Ester cyclase target: MSTANNKRLMKRFVEFINTSSEVLSKELIATEAKFFVPGQKEPLEGPTGYLNIINMMRSGFSDIQWELEDMVAEDNQIAARFTMRGTHDGLFFNVPATFRTIEVKAVNFYKFYNDQIIEEFGQPDLLNLLQQIGALPSMN

Starting minibinder: SSSEEERQARLAADRAEIERRLAKVDTSDPENAELIRLMRAFMATSGPEDVIPVGQAVFRKIEYRARAAQ

Every structure and binding outcome described here is computed, not measured.

With Phe42Met, the binder likely ranks far above the starting design. Phe42, in the binder's second helix, rests against target Arg81 and Val107. Methionine keeps Arg81, gives up Val107 and reaches Met71, Val72, Ala79 and Ala80, suggesting that a flexible hydrophobic chain fits these strands better than a rigid ring. Nearby, binder Arg37 gains a salt bridge to target Glu74, while binder Glu34 loses its contacts with Asn76 and some packing. This variant becomes the incumbent, the design that receives the next swap.

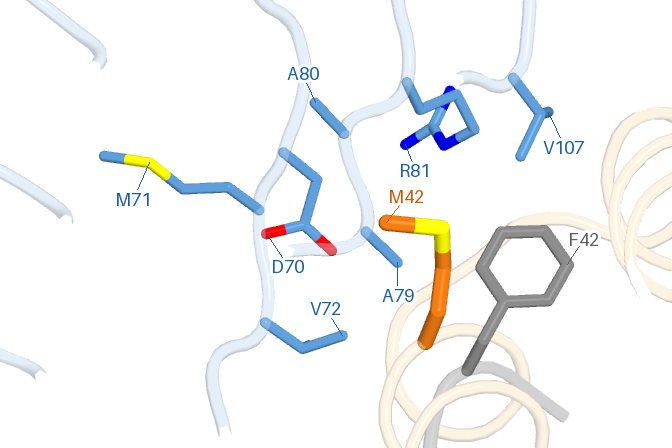
Phe42Met near target Met71, Val72, Ala79 and Arg81, with the old side chain gray, the new one orange and target residues blue. Each close-up shows one of several predicted models, with close polar atoms joined by dashes; the discussion ignores those that don't recur across predictions.

The Leu35Gln variant's affinity probably sinks far below the incumbent's. Leu35, also in helix 2, lies against target Phe109. The variant cannot be placed reliably on the target, plausibly because a polar amide is a poor partner for that aromatic ring.

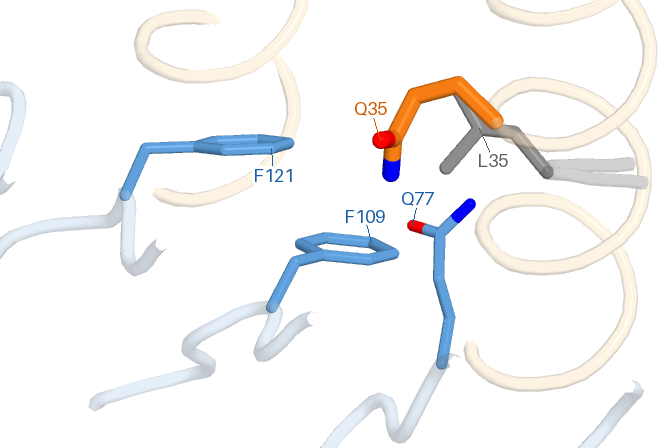
Leu35Gln with target Gln77, Phe109 and Phe121.

Our model estimates that Glu34Tyr diminishes binding. Binder Glu34 hydrogen-bonds to target Gln77 but sits near the acidic Glu74 and Asp75. Tyrosine removes that like-charge pairing, touches all three residues and bonds to the Glu74 backbone. However, binder Leu38 loses contact with target Ala73, Glu74 and Gln77, so the ring may gain its place at its neighbor's expense.

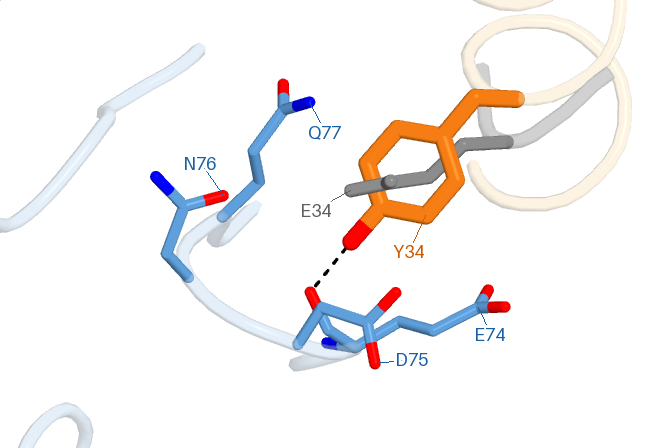
Glu34Tyr with target Glu74, Asp75, Asn76 and Gln77.

It would seem that Arg60Pro leaves predicted affinity much lower. Arg60, in the binder's third helix, hydrogen-bonds to target Gln123. No dependable binding mode emerges with proline, which lacks a backbone amide hydrogen and probably distorts the helix.

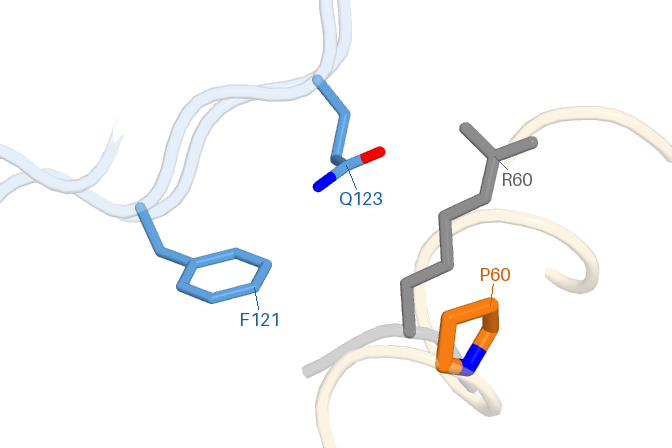
Arg60Pro overlaid on the earlier design's pose, with target Phe121 and Gln123.

The Ala57Leu/Val58Trp variant is predicted to bind far worse. In helix 3, Ala57 touches target Val107, Phe109 and Gln123, and Val58 also meets Phe109. The variant's placement is uncertain. Added bulk may crowd this close approach, though the two swaps cannot be judged separately.

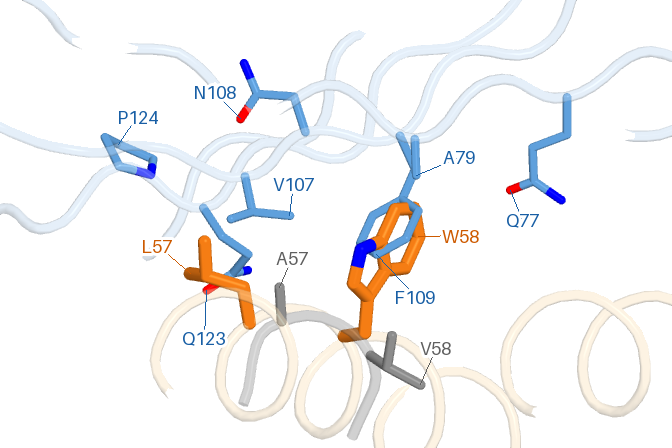
Ala57Leu/Val58Trp overlaid on the earlier design's pose, with target Val107, Phe109 and Gln123.

Met42Trp/Ala57Phe seems to diminish modelled affinity sharply. Large rings replace both the binder methionine lying across target Val72, Ala79 and Arg81 and the alanine next to target Phe109. The prediction settles on no clear complex, and either ring could be too large for its site.

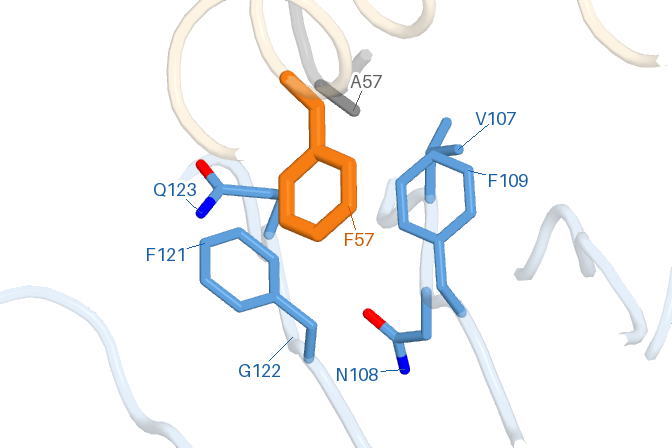
Ala57Phe overlaid on the earlier design's pose, with target Val107, Phe109, Phe121 and Gln123.

With Glu31Gln, the binder likely ranks far below the incumbent. Glu31, in helix 2, forms a salt bridge with target Lys111, which the similarly sized but neutral glutamine only grazes. Binder Glu34 also loses its hydrogen bond to target Gln77. The negative charge appears to matter here, and a new contact between binder Val54 and target Val107 does not compensate.

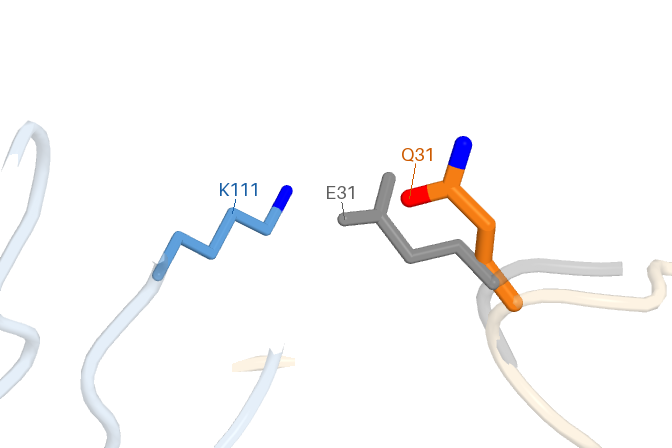
Glu31Gln with target Lys111.

The Leu35Tyr/Met42Glu variant's affinity probably falls well short of the incumbent's, and its position on the target is unresolved. Tyrosine adds bulk and a hydroxyl beside target Phe109, while glutamate brings charge to the largely nonpolar patch around target Val72 and Ala79. Either could be responsible.

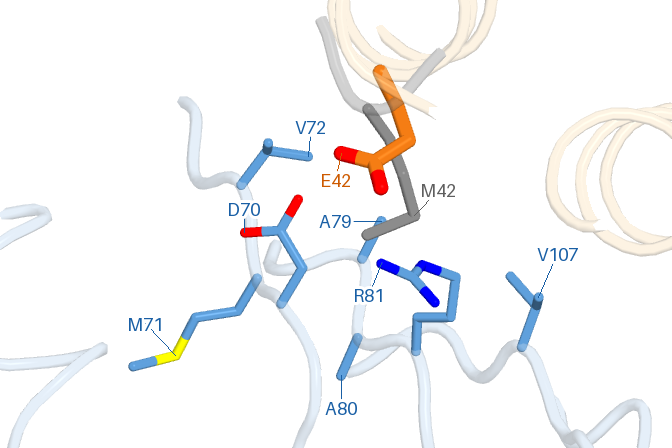
Met42Glu overlaid on the earlier design's pose, with target Asp70, Val72, Ala79 and Arg81.

Our model estimates that Ala41Phe/Val54Leu greatly weakens binding. Ala41, in helix 2, sits against target Val72, whereas Val54, in helix 3, scarcely reaches target Arg81 and Val107. The variant has no well-defined bound arrangement. A ring may not fit where alanine already touches the target, but that swap is not tested alone.

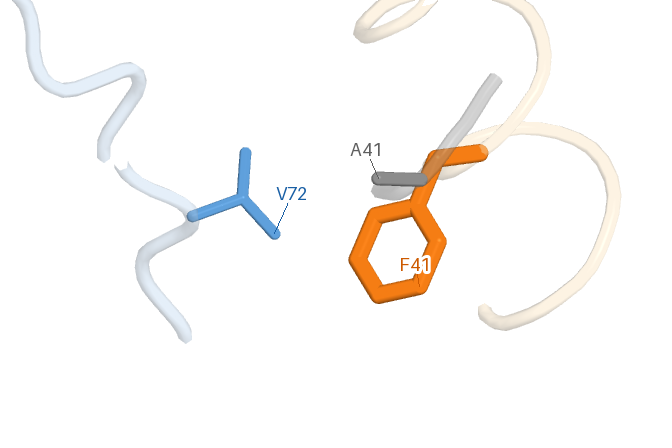
Ala41Phe overlaid on the earlier design's pose, with target Val72.

It would seem that Glu49Asp/Val54Met leaves predicted affinity higher. Both helix 3 positions go from marginal to steady contact, Asp49 with target Lys105 and Met54 with target Val107. Binder Met42 also reaches target Asp70, and the backbone of binder Thr45 bonds to Arg81. In exchange, binder Asp50 loses its salt bridge to Lys105, and binder Ala57 leaves Val107 and Gln123. Methionine's reach and aspartate's fit beside the lysine may both help. The pair is carried forward in the new incumbent.

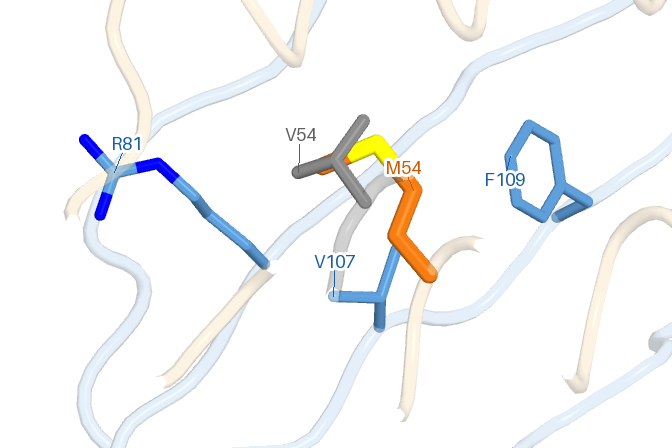
Val54Met with target Arg81, Val107 and Phe109.

The Asp50Tyr/Lys61Ala variant is expected to bind far worse. It removes salt bridges at two points along helix 3, from Asp50 to target Arg81 and from Lys61 to target Glu119. Tyrosine still touches Arg81 and Lys105 and adds a hydrogen bond to target Glu69. Alanine retains target Phe121 but loses the bond to Gln77. The missing charge pairs are a plausible cause, in unknown proportions.

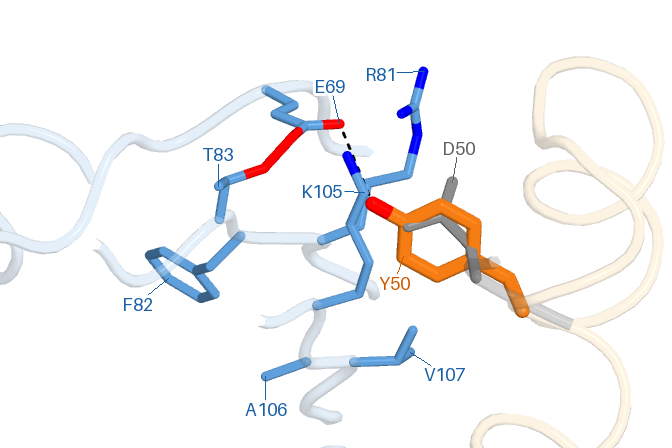
Asp50Tyr with target Glu69, Arg81 and Lys105.

Glu34Asp/Leu38Asn seems to cut modelled affinity severely, leaving no trustworthy docked structure. Aspartate shortens binder residue 34 while keeping its charge near target Glu74 and Asp75. Asparagine puts a polar group where binder Leu38 covers target Val72, Ala73, Glu74 and Gln77. Losing that hydrophobic cover may be costly, although its effect is not isolated.

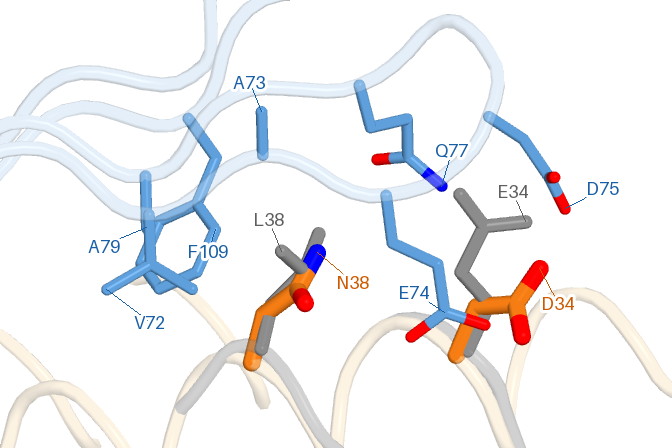
Glu34Asp/Leu38Asn overlaid on the earlier design's pose, with target Val72, Glu74, Asp75 and Gln77.

With Leu35Phe, the binder likely ranks far beneath the incumbent. Phenylalanine still touches target Phe109, but contacts change along helix 3. Binder Arg60 loses target Pro38 and the Gly122 backbone, and binder Pro53 trades Gln123 for Lys105 and Ala106. The larger ring may shift how the binder sits, implying that position 35 needs leucine's shape as well as its hydrophobicity.

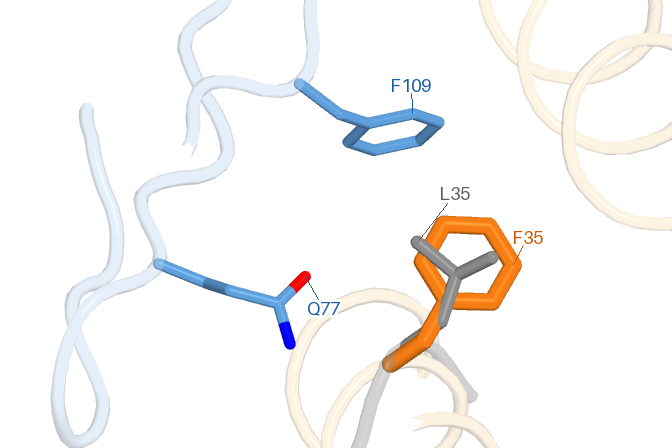
Leu35Phe with target Gln77 and Phe109.

The Arg10Ile/Leu38Ile variant's affinity probably drops far below the incumbent's. Arg10, in the binder's first helix, only brushes target Asn140, and isoleucine there makes no lasting contact. Ile38 keeps target Val72 and Glu74 but exchanges Ala73 and Gln77 for Ala79, and the backbone bond from binder Thr45 to target Arg81 disappears. The contacts point toward position 38, though this pair cannot establish that.

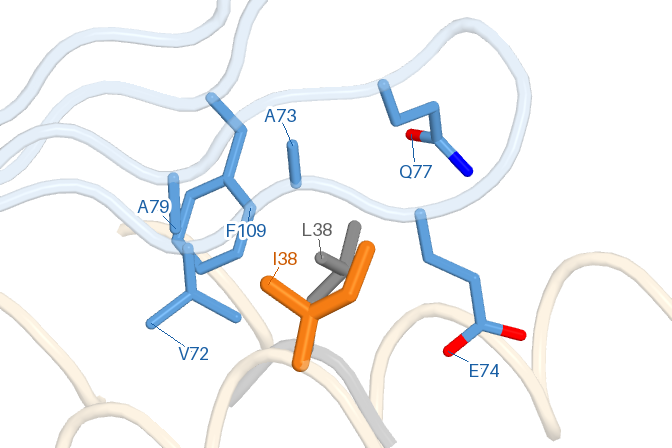
Leu38Ile with target Val72, Ala73, Glu74, Gln77 and Ala79.

Our model estimates that Ala57Gln strongly diminishes binding. Glutamine keeps alanine's contact with target Phe109 and extends to Gly122. Elsewhere, binder Asp49 and Asp50 no longer rest against target Lys105, and binder Thr45 loses its backbone bond to Arg81. A longer side chain may wedge the binder away, consistent with the earlier variants that enlarge this position.

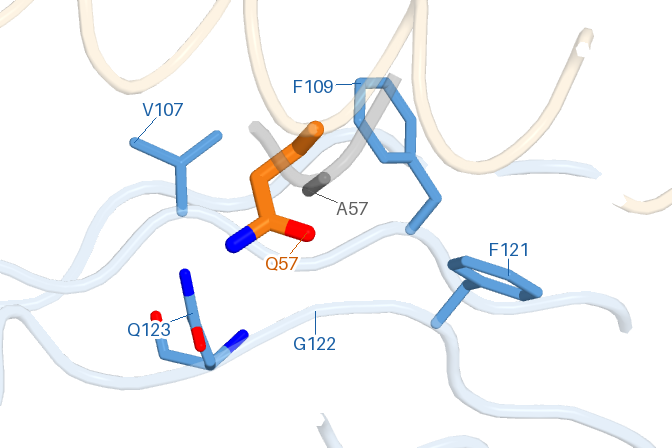
Ala57Gln with target Val107, Phe109, Gly122 and Gln123.

It would seem that Leu38Ile alone leaves predicted affinity much lower. The binder's placement becomes uncertain, so the swap is damaging even without Arg10Ile. Isoleucine matches leucine in size but branches closer to the backbone, which may spoil the fit along the target surface from Val72 to Gln77.

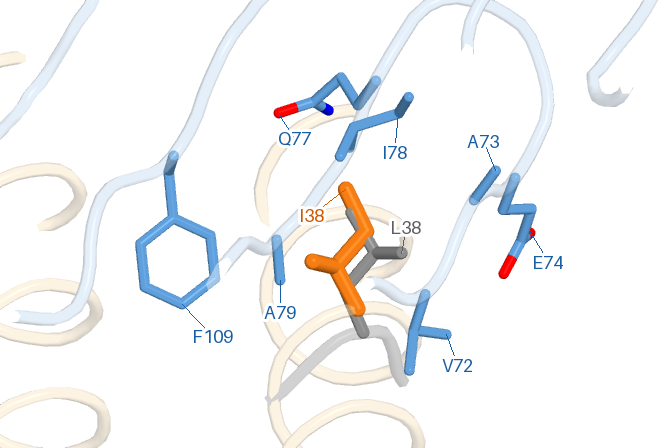
Leu38Ile overlaid on the earlier design's pose, with target Val72, Ala73, Glu74 and Gln77.

The Arg60His variant is predicted to bind the target better. Binder Arg60 touches target Pro38 and hydrogen-bonds to Gln123 and the backbones of Phe36 and Gly122. Histidine gives up those bonds and nestles against Phe36, Val37, Pro38 and Phe121, while binder Met54 gains contact with target Phe109. A compact ring apparently suits this nonpolar patch better than a long, charged chain. This variant becomes the incumbent.

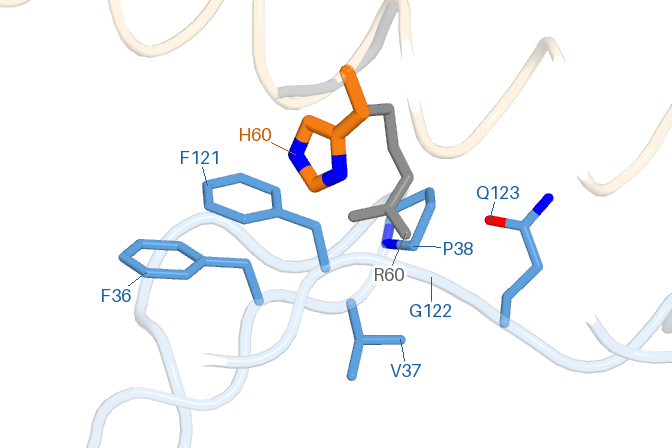
Arg60His with target Phe36, Val37, Pro38 and Phe121.

Leu38Ile/Ala57Gln seems to reduce modelled affinity greatly. Binder Ile38 again exchanges target Ala73 and Gln77 for Ala79, and binder Gln57 adds a hydrogen bond to the target Gly122 backbone. Binder Thr45 and Gln56 lose their bonds to target Arg81 and Gln123, respectively. Each swap is also unfavorable alone, and combining them in the presence of His60 brings no rescue.

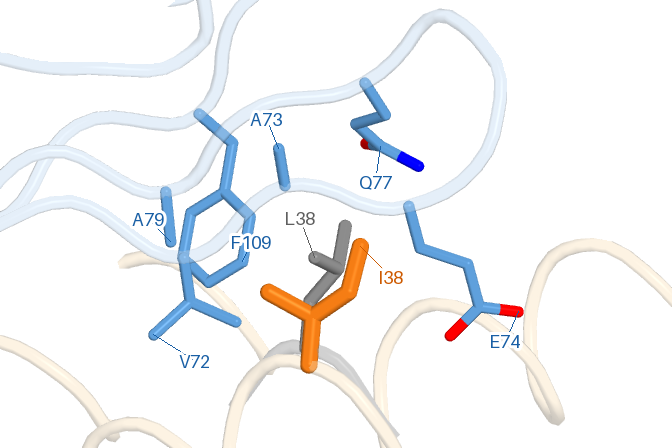
Leu38Ile with target Val72, Glu74, Gln77 and Ala79.

The best design overall carries Phe42Met/Glu49Asp/Val54Met/Arg60His. Its interface is confidently modelled, and its predicted binding is far better than that of the starting design.

Final minibinder: SSSEEERQARLAADRAEIERRLAKVDTSDPENAELIRLMRAMMATSGPDDVIPMGQAVFHKIEYRARAAQ

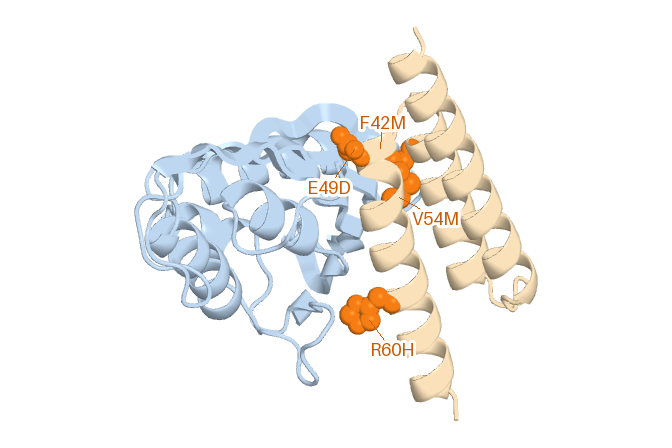
The whole final complex, with the target pale blue, the binder pale orange and side chains that differ from the start as orange spheres.

For this target, the predictions favor two helices that lay closely fitted, mostly aliphatic side chains across its strands. In binder helix 2, that means leucine at 35 against target Phe109, leucine at 38 along Val72 to Gln77, and methionine at 42 between Val72, Ala79 and Arg81. In helix 3, they favor alanine at 57 beside target Phe109 and histidine at 60 against Phe36, Pro38 and Phe121. Methionine at 54, reaching target Val107 and Phe109, is favored together with aspartate at 49, next to target Lys105.

Around this core, the predictions favor complementary charges. The clearest case is binder Glu31 with target Lys111, while binder Asp50 with target Arg81 and binder Lys61 with target Glu119 are supported only jointly. They disfavor glutamine or phenylalanine at binder position 35, isoleucine at 38, tyrosine at 34, a longer side chain at 57 and proline at 60. Large rings at 41, 42 and 58 also fare poorly, although each is tested only alongside another swap.